Side-chain preferences of a minibinder against an Eimeriidae protein disulfide-isomerase

The surface covered by the binder consists mostly of loops, together with a proline-rich N-terminal stretch and the beginning of a helix. It belongs to a protein disulfide-isomerase from Eimeriidae, possibly a single domain of the protein, and the binder is a helical chain of 87 residues. All structures and outcomes described here come from computational models, and none has been checked by experiment.

Target sequence: MKIPAPPAPVAVSQPAPTTNDGPVKVVVGDTFKSQVLDSGKDVLLLVYAPWCGHCKKLEPTYEEFAKLVAESKSANEALVVAKMDGSANRLPDEKYKVTGFPTVWFFKKGSDTPIEFMGERTANGLASFVQQHSSVSGRLFSP

Starting binder sequence: SPEEEEDRIILEFFERLWRRLMRSGKGARALMSPGHASMFALELAQFLKAYGFSYDEIGEILEALSKAKSAREAREILRRFLRRRRQ

This is the structural model for those sequences.
Amino acid sequence: MKIPAPPAPVAVSQPAPTTNDGPVKVVVGDTFKSQVLDSGKDVLLLVYAPWCGHCKKLEPTYEEFAKLVAESKSANEALVVAKMDGSANRLPDEKYKVTGFPTVWFFKKGSDTPIEFMGERTANGLASFVQQHSSVSGRLFSP
Amino acid sequence: SPEEEEDRIILEFFERLWRRLMRSGKGARALMSPGHASMFALELAQFLKAYGFSYDEIGEILEALSKAKSAREAREILRRFLRRRRQ
Repeated sequence: MKIPAPPAPVAVSQPAPTTNDGPVKVVVGDTFKSQVLDSGKDVLLLVYAPWCGHCKKLEPTYEEFAKLVAESKSANEALVVAKMDGSANRLPDEKYKVTGFPTVWFFKKGSDTPIEFMGERTANGLASFVQQHSSVSGRLFSP
Repeated sequence: SPEEEEDRIILEFFERLWRRLMRSGKGARALMSPGHASMFALELAQFLKAYGFSYDEIGEILEALSKAKSAREAREILRRFLRRRRQ
């Protein structure tokens, strides 16, 4: 039996998805600049790995938050909720080097420097964080 | 046997990776705490995936290895997962 060769290095980018119309937008290495840095909105970006248990625990909460954003006109107009597989995509600058998974970054509209989310991993915690750093002054989520 | 040779190769790759991890000064916990995006976790995960481990198995292995206090303990942990996989 032949023993498989070691895996290749992490690819520069996964292929961009053919459809991307869900509440959580998929970002790949080749689309990071356009979808995050130059999106014209604030962006919340989850950098995950498919083998990461903490990422699996966060996934339902992140999906719940994305749905809250999609259902709120104010939030949906101000914020993109996105995710990227950090084990399969490379980013263009050393400052985007993650030190672990999951990492949740907030990119304020027009900024290339993320703010890392360090709060409680709940939909309310994410909502509070986004509201705190939002590029718009108004309330994003209805009371 | 081919299965025994496969296990030996996986363990040898792991031992080389472990030595690099220890030389870096980061320690085993870098495999799982906020930070198991380190080159070491990624390399091991990709290697195990190539040998047919599921993402769930890889996550379990990395978590267990992150708690190892020595190279000997880490090797025994990985050997245990290799035996379990064959059952």

The starting binder cannot be placed reliably on the target. Each mutant is compared with the parent sequence, meaning the best design up to that point, and mutations are carried forward only where stated.

A45->V/Y51->F/I58->V is predicted to be unfavorable for binding. The mutations enlarge a side chain in the binder's second helix, remove a hydroxyl in the following loop and shorten a side chain in the third helix. Neither sequence docks convincingly, so contacts offer no explanation.

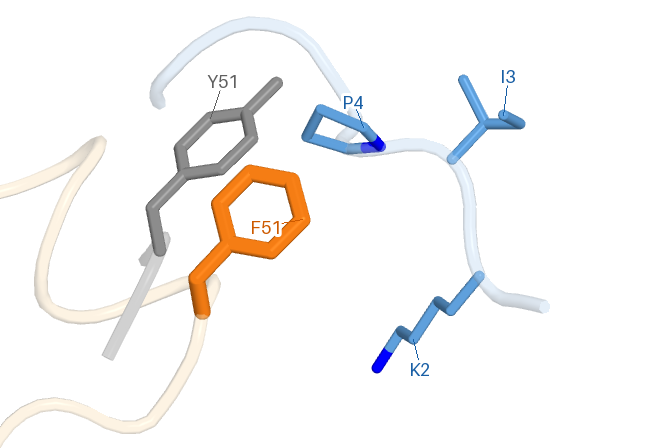
Binder Y51->F near target K2, I3 and P4, with the old side chain in gray, the new one in orange and target residues in blue. Dashes in these pictures mark polar contacts in a single prediction; the discussion ignores those that don't recur across predictions.

With A37->L, the binder's predicted affinity falls. A loop methyl group becomes a branched hydrophobic side chain, but the binding mode remains uncertain and the cause cannot be traced.

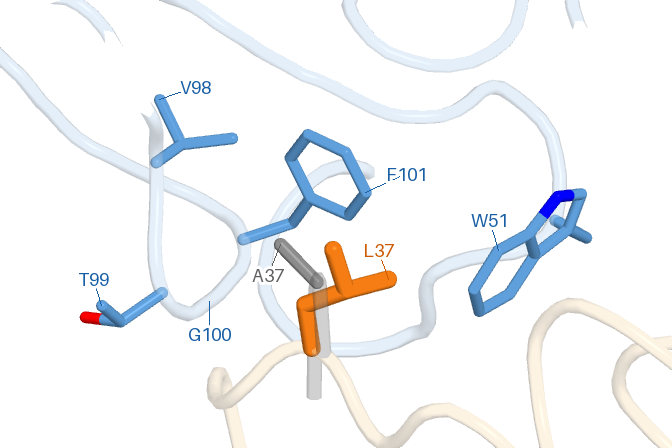
Binder A37->L near target W51 and V98 to F101.

The Y55->D variant is predicted to bind far better, and becomes the parent sequence. The binder now takes a defined position, with D55 in its third helix against target P50, and its A45 and L42 against target W51. A short, charged side chain may suit this spot better than a bulky ring, although one contact hardly explains so large a gain.

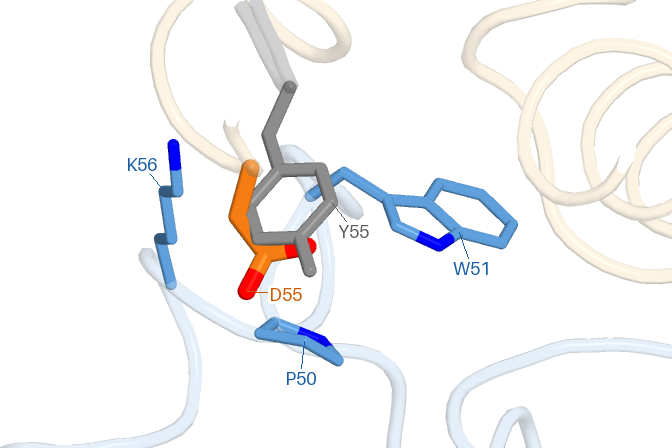
Binder Y55->D with target P50, W51 and K56.

A41->I brings essentially no change in predicted binding. The alanine, in the second helix, has no persistent contact, whereas isoleucine reaches target W51. Additional hydrophobic contact with this tryptophan is apparently not enough, and the parent sequence stays.

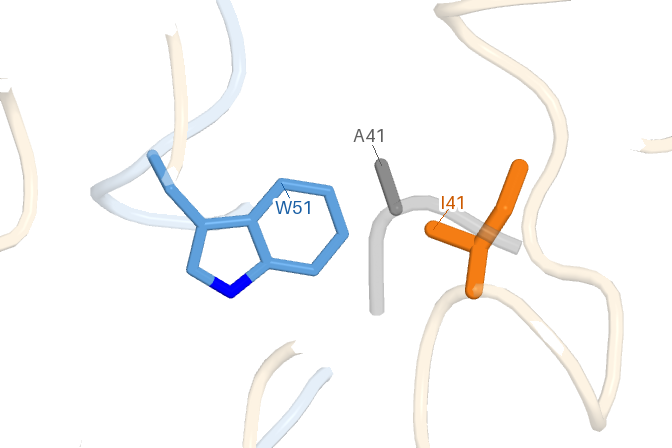
Binder A41->I with target W51.

Carrying R8->S/A45->L/D55->E, the binder is expected to hold the target far more loosely. In the parent sequence, R8 of the first helix has no stable contact, A45 lies against target W51 and D55 against P50; the mutant has no reliable placement. Leucine may crowd the tryptophan, or glutamate may be too long, but the effects cannot be separated.

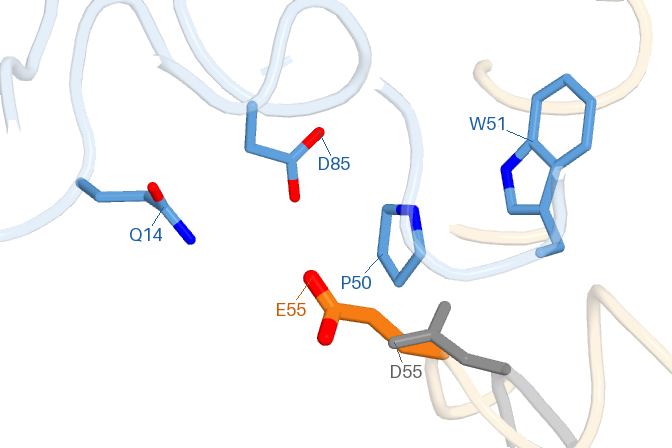
Binder D55->E near target Q14, P50, W51 and D85.

D55->G, compared with the parent sequence, is predicted to reduce affinity sharply. The side chain that meets target P50 is gone, as is the defined binding mode. Removing tyrosine is thus probably not the whole benefit of aspartate, though glycine may also loosen the helix.

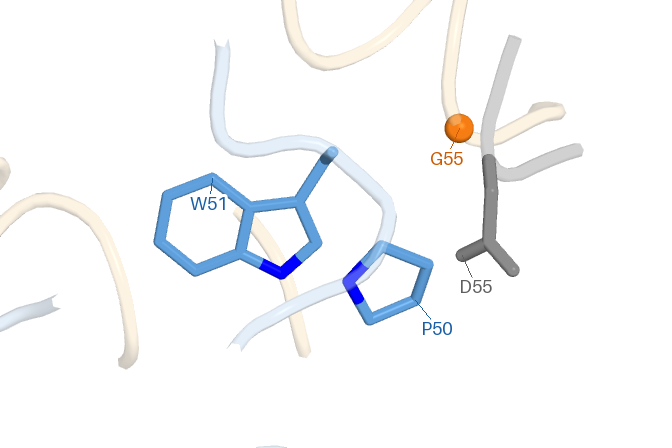
Binder D55->G near target P50 and W51.

R8->H/A41->G/K49->Q is strongly unfavorable in the model. Of the original residues, only K49 in the second helix even grazes the target, at P50, yet the mutant no longer docks convincingly. Glycine could destabilize that helix, but no single mutation can be blamed.

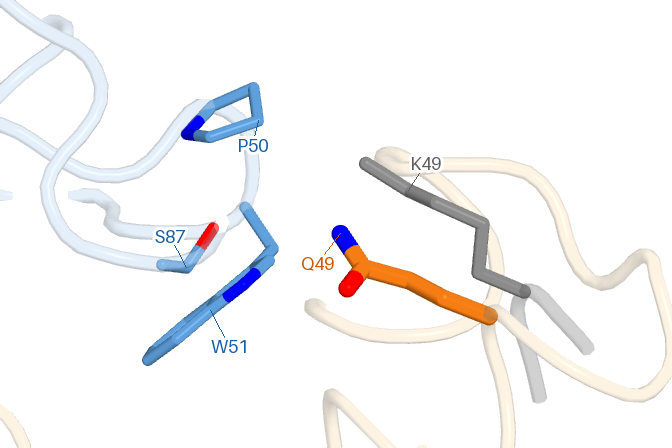
Binder K49->Q near target P50, W51 and S87.

Under I9->K/M32->L/L42->Y, predicted affinity drops steeply. Position 9 in the first helix moves from target I3 to P4, and loop position 32 exchanges a glancing contact with target H54 for a backbone hydrogen bond. Tyrosine at 42 keeps target W51 and S87 but loses F101, while binder Q46 and Y51 release target V10 and P4. The larger ring may fit poorly, though it is not tested alone.

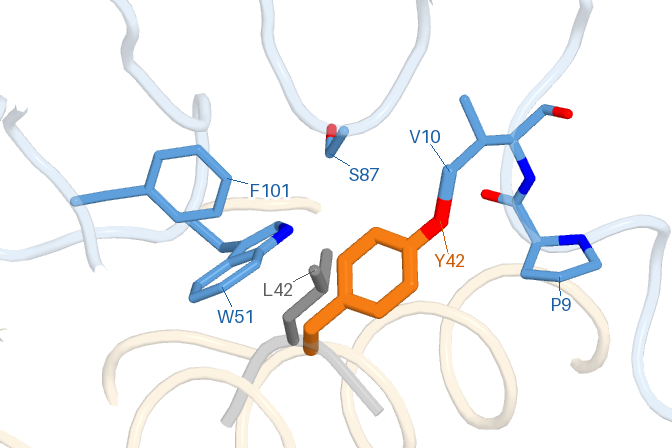
Binder L42->Y with target P9, V10, W51, S87 and F101.

The S33->Q/S38->V/L62->W variant is predicted to bind much worse. Loop position 33 still finds no steady partner, and valine at 38 gains contact with target T99 and G100. In the third helix, tryptophan only brushes target W51, against which leucine rests. The binder shifts, its A50 and Y51 leaving target P7 and P4, so the added bulk may be displacing it.

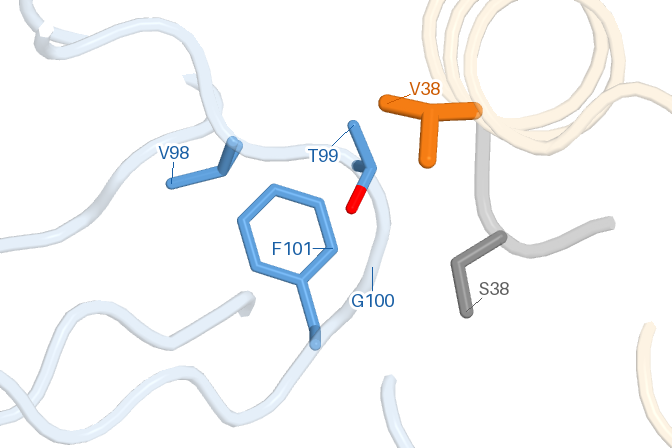
Binder S38->V with target V98 to F101.

Q46->K gives a far worse binder by prediction. Glutamine in the second helix lies against target V10, whereas lysine makes no lasting contact, and binder Y51 also loses target P4. A positive charge is plausibly ill suited to this nonpolar stretch.

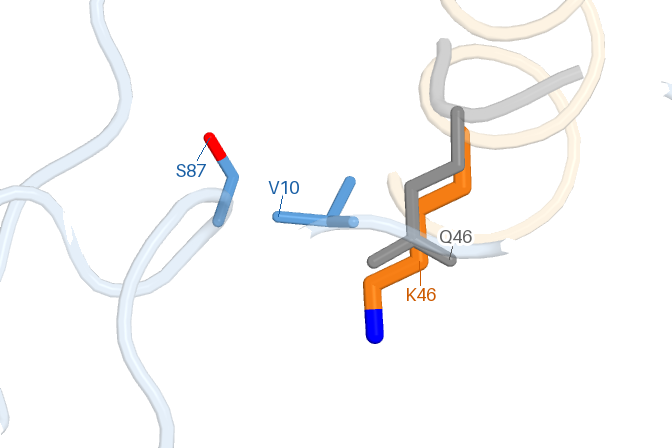
Binder Q46->K near target V10 and S87.

With L42->N, the binder is expected to grip the target more tightly, and the mutation is carried forward. Asparagine keeps target W51 and F101 and gives up S87. Meanwhile, the backbones of binder S33 and G35 gain hydrogen bonds to target H54 and R121, and binder A37 meets W51. The compact, polar side chain may let the preceding loop settle against the target.

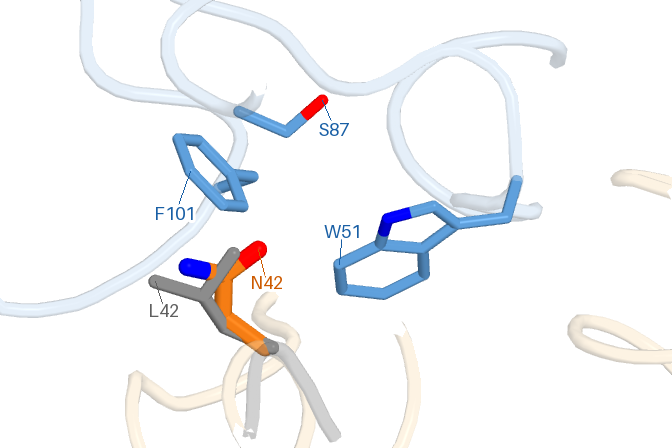
Binder L42->N with target W51, S87 and F101.

S33->Y is predicted to enhance affinity, and joins the parent sequence. The backbone hydrogen bond to target H54 gives way to a hydrogen bond from tyrosine to target T99, and binder H36 gains one to target R121. Tyrosine's long reach and polar tip probably help secure this loop.

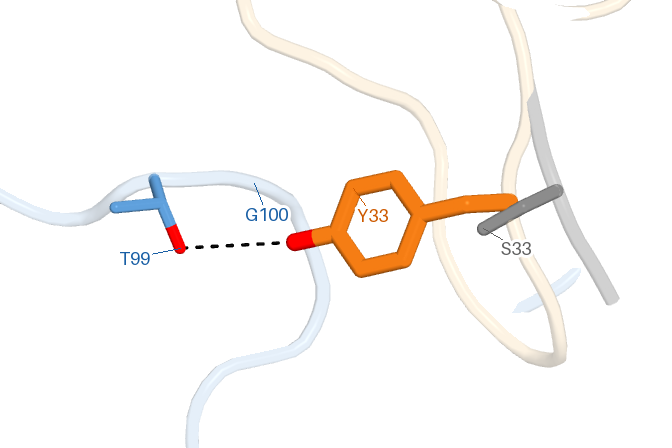
Binder S33->Y with target T99 and G100.

F13->R has no appreciable effect on predicted binding and is not retained. Phenylalanine in the first helix has no regular partner, while arginine hydrogen-bonds to the backbone of target P4. Binder I9 moves from P4 to I3, and binder N42 trades target F101 for packing and a hydrogen bond at S87. These gains and losses may cancel.

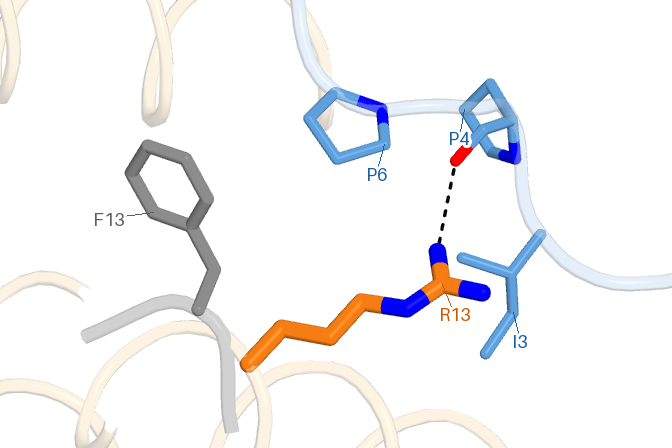
Binder F13->R with target I3, P4 and P6, the old binder superimposed on the new pose.

On introducing N42->H, modelled affinity falls. Histidine touches target S87 as well as W51 and F101, but binder M39 loses its backbone hydrogen bond with target T99. As with leucine and tyrosine, a side chain larger than asparagine may hinder the fit of neighboring backbone.

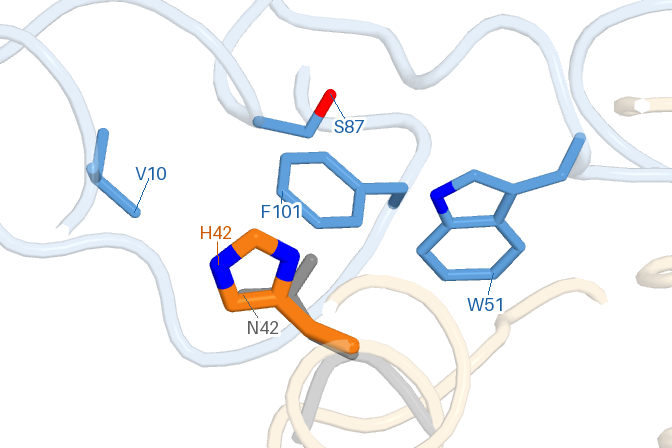
Binder N42->H with target V10, W51, S87 and F101.

The F13->R/E43->I/A50->P variant is predicted to bind better and replaces the parent sequence. R13 again bonds to the backbone of target P4, while position 43 in the second helix has no steady contact before or after. Loop proline 50 brushes target A5 and P7, where alanine grazes P6, P7 and A8, and binder Y33 and Q46 gain target G100 and V10. Since F13->R alone is neutral, the benefit probably requires at least one other mutation, perhaps through a stiffer loop or the loss of a charge.

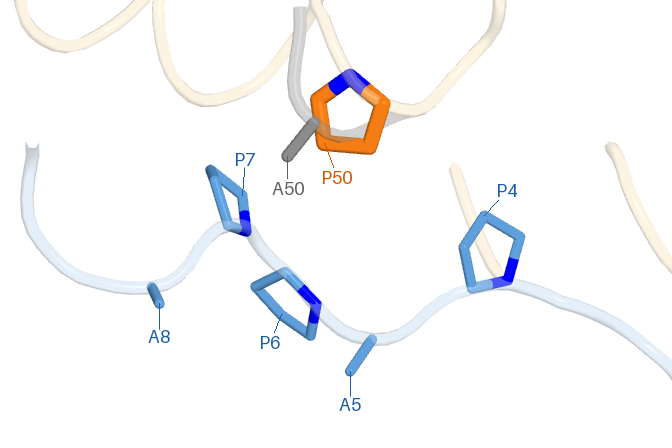
Binder A50->P with target P4 to A8.

A37->M/Q46->F/D55->Y yields a worse predicted binder. Methionine keeps its backbone hydrogen bond with target F101 and extends its packing from W51 to C52 and F101. Phenylalanine keeps target V10 and adds packing on W51 and S87, but forfeits glutamine's hydrogen bond to the S87 backbone. Tyrosine meets target P50 and W51 just as aspartate does, so it does not always prevent docking. Binder Y33 and N42 gain hydrogen bonds to target G100 and W51, while binder A41 loses W51. The contacts do not clearly explain the decline.

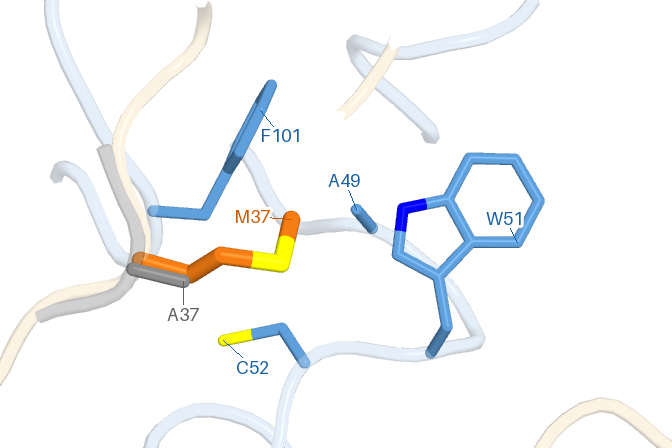
Binder A37->M with target A49, W51, C52 and F101.

The best design overall carries F13->R/S33->Y/L42->N/E43->I/A50->P/Y55->D. It is predicted to bind far better than the starting binder, with a confidently modelled interface.

Final binder sequence: SPEEEEDRIILERFERLWRRLMRSGKGARALMYPGHASMFANILAQFLKPYGFSDDEIGEILEALSKAKSAREAREILRRFLRRRRQ

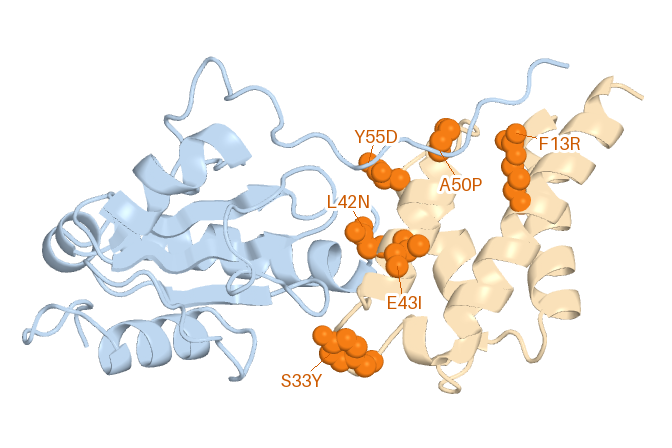
The final complex, with the target in pale blue, the binder in pale orange and side chains that differ from the start as orange spheres.

The predictions favor a binder that surrounds target W51 with small or medium side chains, here A37, A41, N42, A45, D55, I58 and L62. The clearest preferences are for aspartate at 55, beside target P50, and a compact amide at 42, beside target F101. Alongside these, binder A37 and M39 pair their backbones with target F101 and T99, tyrosine at 33 bonds to T99, and G35 and H36 bond to target R121. At the margins, a neutral glutamine at 46 bridges target V10 and S87, binder D56 forms a salt bridge with target K56, and binder I9, R13 and Y51 hold target I3 and P4.

The models disfavor glycine at 55, lysine at 46 and side chains larger than asparagine at 42. No mutant that adds bulk around target W51 improves predicted binding, even when it makes more contacts, which suggests that this surface rewards a close fit and hydrogen bonds to its loops.